Designing a minibinder against a Chloroflexota transcriptional repressor

The starting design is an 82-residue minibinder that lays two helices against its target, a transcriptional repressor from Chloroflexota.

Target: MHHYVKSSSELLRKRGYRLTPQRSMILNVIHEADAHLSIEQISERVQQQNPAVSLSTIYRTLELLKELGLVRENRLPGEPPRYERAPGKAHHHLICRGCHVIIHLDENLLGNLHEDLQQQYGFHGLTLDLVASGYCQACWQKRQSFPSAGESTAGMKSTSTPDES

Starting design: PSYSRLNSIFYRLFFQFFGEEAAGKSGRERRREEEELEEAFFEALREFRRLYRQFRSGEIRSAEEFERRMREYFRELLRRRR

Folding the sequences together gives this model.
Amino acid sequence: MHHYVKSSSELLRKRGYRLTPQRSMILNVIHEADAHLSIEQISERVQQQNPAVSLSTIYRTLELLKELGLVRENRLPGEPPRYERAPGKAHHHLICRGCHVIIHLDENLLGNLHEDLQQQYGFHGLTLDLVASGYCQACWQKRQSFPSAGESTAGMKSTSTPDES
Amino acid sequence: PSYSRLNSIFYRLFFQFFGEEAAGKSGRERRREEEELEEAFFEALREFRRLYRQFRSGEIRSAEEFERRMREYFRELLRRRR
């Protein structure tokens, strides 16, 4: 459902902007993906709905939505930028060095880190990208079958992602 | 029966009927047209929500039926707003 569109329109109007149908469509593409999208992926989805929208228009719209806090830009080293809705659902990761599985961390596990950093250091518009690497349970067990000191796996919580509905 | 698919149909139809026509117009004329387009957009969103509920309930059984009803609505909306 489009509940976020009306509230986003009100937010934009209070800041002197309007949520045009084109801006709404672009924002909706990002909301519906529930994922990080490249400019090319956004462009493909937008142009399926309105072929007249240029890449430059999409880029300018994304910059506006980012400045207004409705969209977040993520940039990984060596990769082009990607965009997601703001607030994002999860942008913190566990990466297994053995099998390379990526697990999205529940924001609750970080407690009040975001707020504490803003309060203690006076930063605003803070973006946190936490990436932790280690070994999932399966890969850790395989390492223990190698000739090494095998007690280091005690206390690993590689299955700490609770169900979210 | 994906919300995303029906949502894409909604936007595609909206731009087919109301197209983006602001380029090259004066600031005052452009603002007035943009306001009228925005009003049509939010009015059309209310109809999208109604048809989506009918899709969820089974009264509309396919995306093709959804598209047909949404297209008929846009045709009428455009006629009313000449």

On binder helix 1, Y11, F14 and F15 cover a patch around target P21, S24 and M25. Helix 2 adds L37 and F41 to that patch, pairs E38 with target R18, and runs on toward target M1, H2 and V5.

All structures and binding outcomes here come from computation, not measurement. Mutations are always in the binder, and each design is compared with the baseline, the best design so far.

1. Y11→Q replaces a helix 1 tyrosine that hydrogen-bonds to target S24 and lies against target M25, N28 and Q49. True or false: this design and the baseline are predicted to bind about equally? Result: False; predicted binding is far worse. No reliable pose emerges, probably because glutamine cannot supply the ring's broad packing surface.

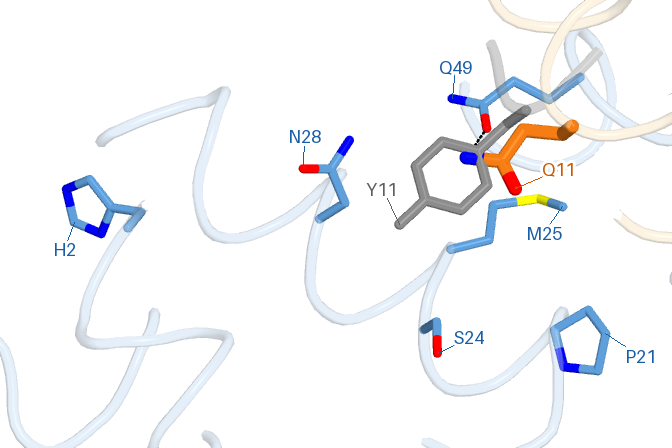
Y11→Q beside target S24, M25, N28 and Q49, with the old side chain gray, the new one orange and target residues blue. The close-ups each come from a single predicted structure, whose polar contacts are dashed; some don't hold up in repeat predictions, and the text doesn't count them.

2. L37→F enlarges a helix 2 leucine resting on target P21. Keep, cut or indifferent? Result: Cut; predicted binding worsens sharply. The binder's placement becomes uncertain, suggesting that a rigid ring does not fit here.

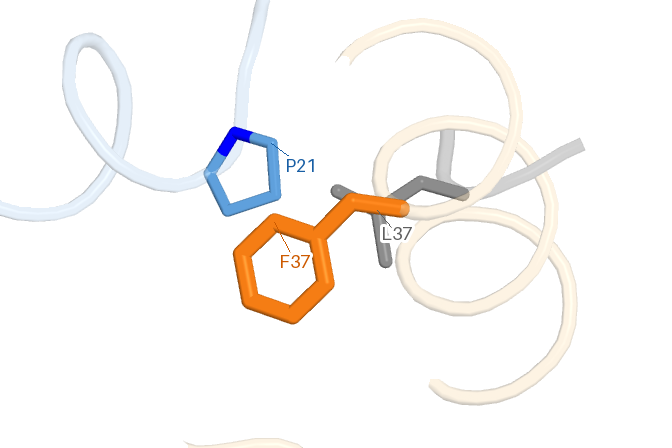
L37→F beside target P21.

3. E34→R reverses the charge of a helix 2 residue with no consistent target contact. Is it an upgrade? Result: No, it is predicted to be a sideways move. Arginine finds no steady partner either, which may explain the tolerance, although binder L37 loses contact with target P21 and binder Y3 loses its bond to the target H2 backbone.

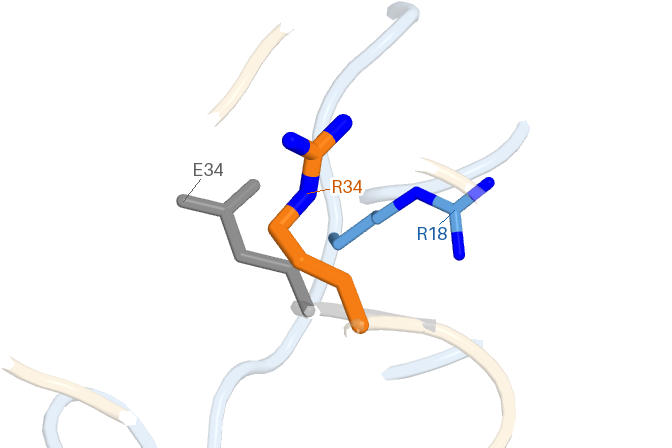
E34→R with target R18.

4. N7→D changes a helix 1 residue hydrogen-bonded to target H2 and N28, while R49→G removes a helix 2 side chain grazing target M1 and H2. Does the pair strengthen binding? Result: No, predicted binding gets much weaker, with no dependable pose. Aspartate may repel target E32, or glycine may loosen the helix; the effects cannot be separated.

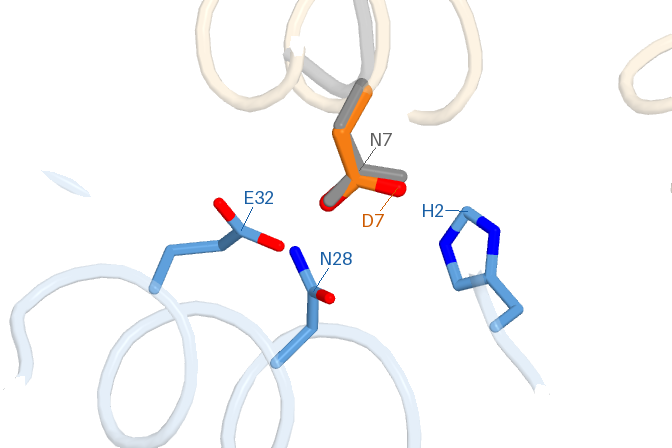
N7→D laid onto the baseline pose, with target H2, N28 and E32.

5. R12→A trims a helix 1 residue brushing target Q48 and Q49, and F42→I replaces a helix 2 ring lying against target V5. Gain, loss or no change? Result: A large predicted loss. The complex is no longer well defined. Lost ring packing is a plausible cause, though either mutation could be responsible.

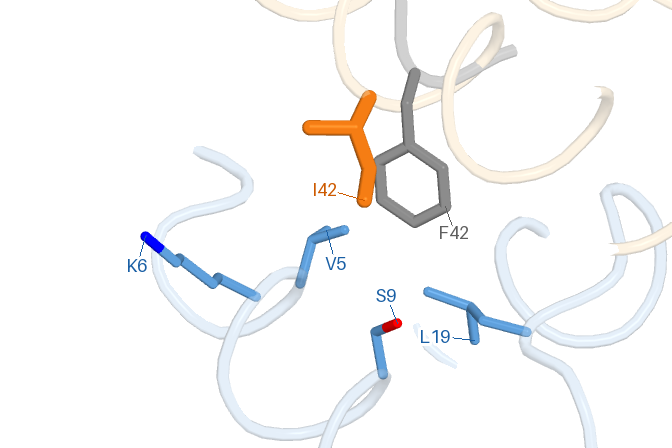
F42→I with target V5, S9 and L19.

6. E20→F replaces a loop glutamate in slight contact with target Q22. True or false: predicted binding stays about equal to the baseline's? Result: False; it is worse. The model settles on no clear pose, and so faint an original contact does not explain why.

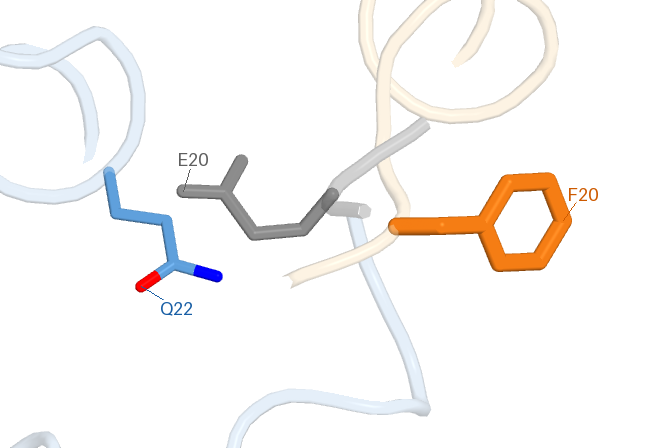
E20→F with target Q22.

7. F42→T puts a small polar residue in place of the ring against target V5. What is your call: keep, cut or indifferent? Result: Cut; modelled binding is far worse, with no trustworthy pose. This single mutation shows that F42 matters, probably because its large hydrophobic surface fills space that threonine leaves empty.

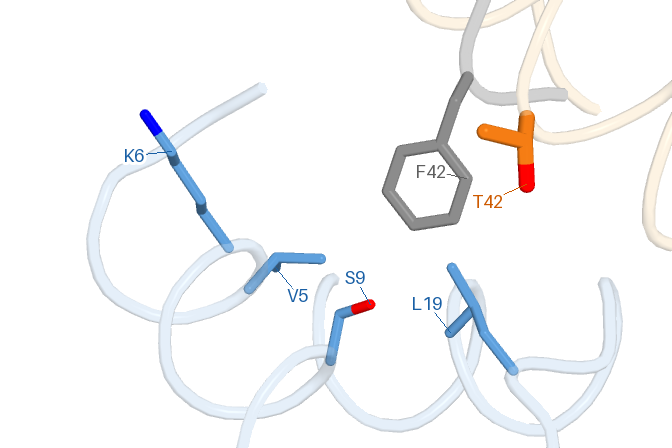
F42→T with target V5, S9 and L19.

8. F15→Q removes a helix 1 ring touching target P21, M25 and N50, and E38→F removes the helix 2 acid paired with target R18. Is this an upgrade? Result: No, it is a steep predicted downgrade, with uncertain docking. Losing hydrophobic packing, the salt bridge or both could account for it.

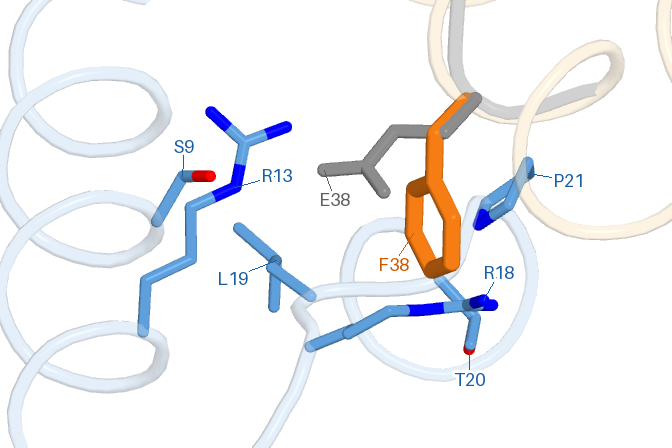
E38→F laid onto the baseline pose, with target R13, R18 and P21.

9. N7→K puts a long, positive side chain where asparagine hydrogen-bonds to target H2 and N28. Does it strengthen binding? Result: No, predicted binding stays about the same. Lysine only skims target N28 and Q49, and binder Y3 and L45 each lose a contact with target H2. New contacts may compensate: binder Y11 bonds to the target S24 backbone, and binder E35 meets target R18.

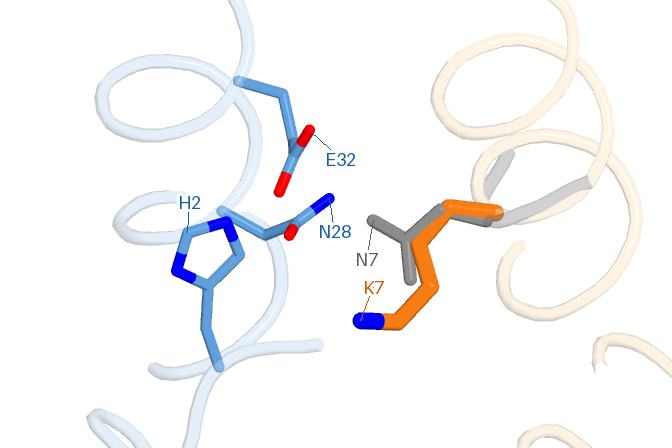
N7→K with target H2, N28 and E32.

10. S4→D changes a helix 1 serine lightly touching target E32. Gain, loss or no change? Result: A predicted loss. No convincing pose remains, perhaps because the two acids repel each other.

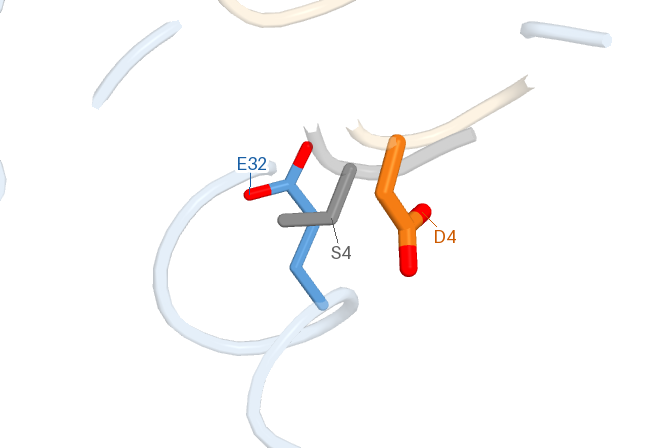
S4→D beside target E32.

11. On helix 2, L45→V shortens a residue resting on target H2, and R49→D reverses the charge of one grazing target M1 and H2. True or false: this design and the baseline are predicted to bind about equally? Result: False; predicted binding is far better, and both mutations enter the baseline. V45 nestles against target M1, H2 and V5, while D49 touches target M1 and H2 and hydrogen-bonds to their backbone. Binder F10, Y11 and F48 also reach target M1, although binder Y3 and N7 lose their bonds to target H2. Shorter side chains may let the target's N-terminus settle in, with aspartate suiting its backbone donors, but neither mutation can be credited alone.

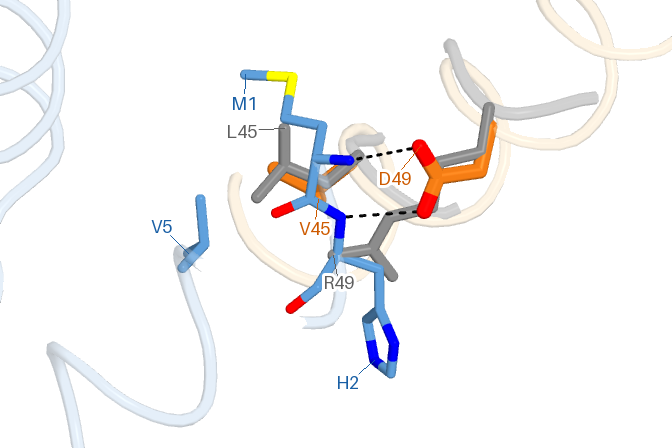
L45→V and R49→D with target M1, H2 and V5.

12. F15→Q replaces the ring now contacting target P21, Q22, M25 and N50, while R46→D changes a helix 2 arginine lying against target H2. Keep, cut or indifferent? Result: Cut; predicted binding falls steeply, and the pose is unresolved. Both designs containing F15→Q fare badly, which suggests the ring matters, but each carries a second mutation.

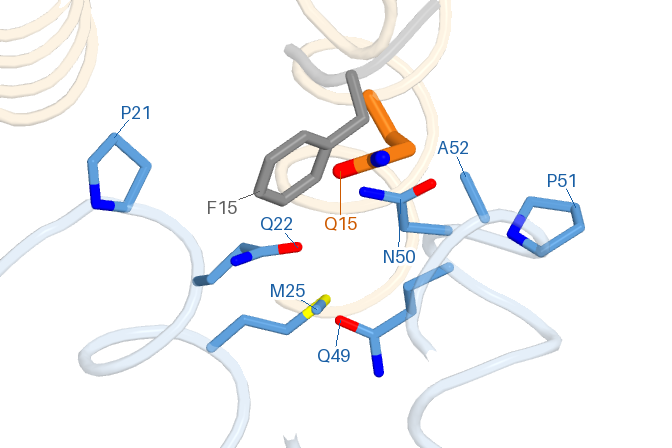
F15→Q laid onto the baseline pose, with target P21, Q22, M25 and N50.

13. F41→I swaps out a helix 2 ring seated on target P21 and S24. Is it an upgrade? Result: No, it is a large predicted downgrade. The binder cannot be placed reliably. Isoleucine is also hydrophobic, so the ring's reach and flat shape are probably what count.

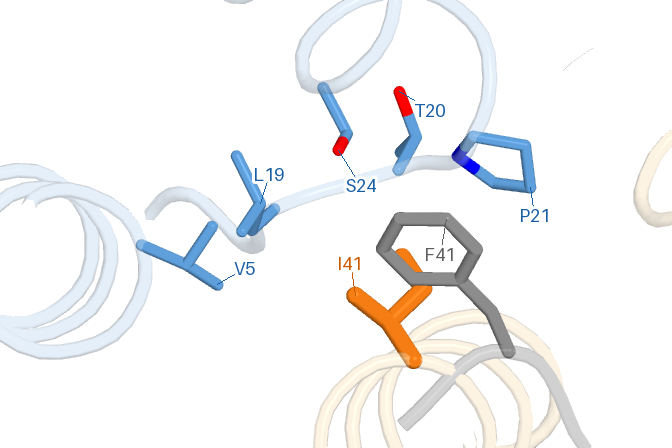
F41→I with target L19, P21 and S24.

14. E20→N neutralizes the loop residue that brushes target Q22. Does it strengthen binding? Result: No, predicted binding is about the same, and the baseline stands. Asparagine makes no lasting contact, and binder E34 loses a salt bridge to target R18 present in the baseline. This position seems to tolerate a polar replacement better than a bulky aromatic one.

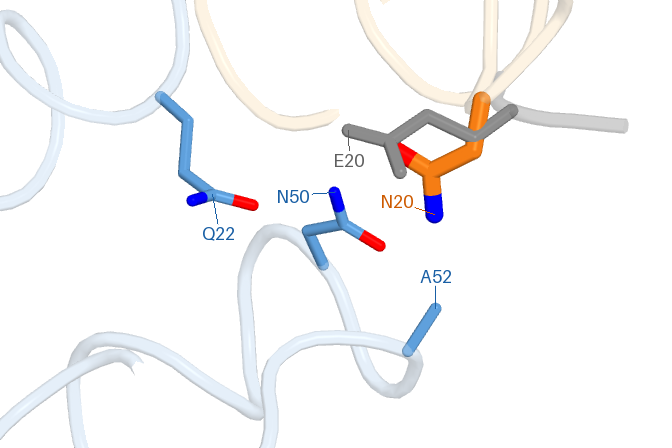
E20→N with target Q22, N50 and A52.

15. N7→S shortens an asparagine that now only skims target M1, N28 and E32. Gain, loss or no change? Result: A predicted gain, and S7 joins the baseline. Serine hydrogen-bonds to target N28, while binder Y11 loses contact with target M1. The small hydroxyl may be better placed for that bond in this baseline, though lysine's earlier neutral result suggests small size is not required.

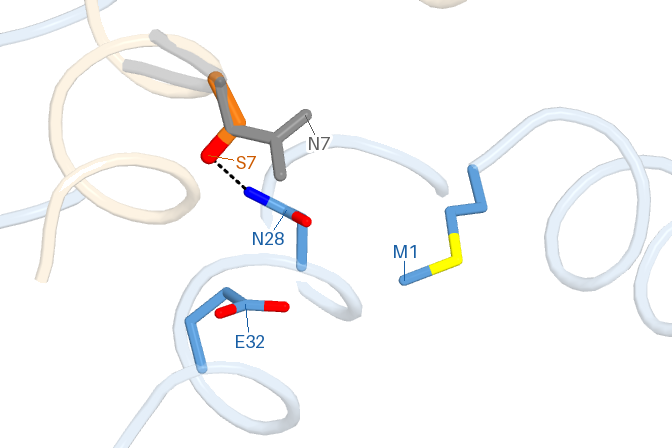
N7→S with target M1, N28 and E32.

16. Y11→F removes the hydroxyl from the tyrosine bonded to the side chain and backbone of target S24, and E59→R changes a loop residue with no steady target contact. True or false: predicted binding stays about equal to the baseline's? Result: False; it is worse. F11 keeps the ring's packing and adds target M1, but the hydrogen bonds vanish, and binder V45 loses target V5. The missing hydroxyl is the likelier cause, although E59→R may contribute.

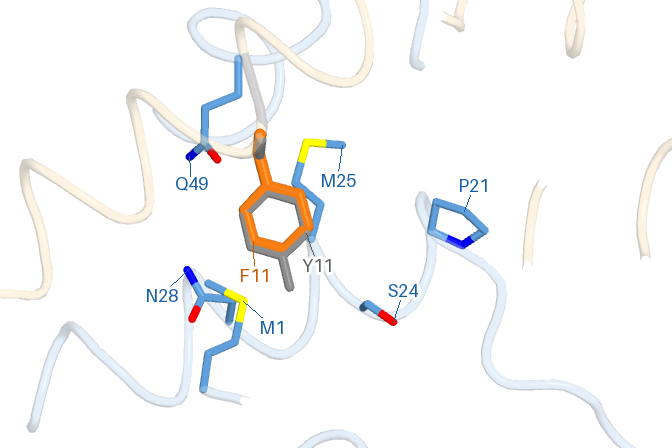
Y11→F with target M1, S24, M25, N28 and Q49.

The best design overall is design 15, which carries N7→S, L45→V and R49→D. Its interface is modelled with confidence, and it is predicted to bind far better than the start.

Final design: PSYSRLSSIFYRLFFQFFGEEAAGKSGRERRREEEELEEAFFEAVREFDRLYRQFRSGEIRSAEEFERRMREYFRELLRRRR

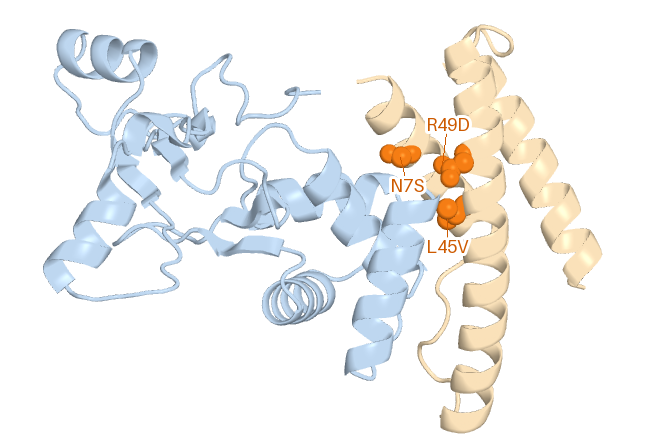
The final complex, with the target pale blue, the binder pale orange and the side chains changed by N7→S, L45→V and R49→D as orange spheres.

The predictions favor a binder with aromatic side chains at the core of its interface: F41 on target P21 and S24, F42 on target V5 and S9, and Y11 across target M25 and N28, with its hydroxyl bonded to target S24. Binder F15 on target P21 and M25, and the acid E38 opposite target R18, also look worth keeping, though that evidence comes from paired mutations. At the target's N-terminus, the predictions favor compact V45 together with acidic D49, and beside target N28, a hydrogen-bonding serine at binder position 7. They disfavor replacing the core rings with smaller side chains, putting phenylalanine at binder position 20 or 37, and placing an acid at binder position 4, next to target E32.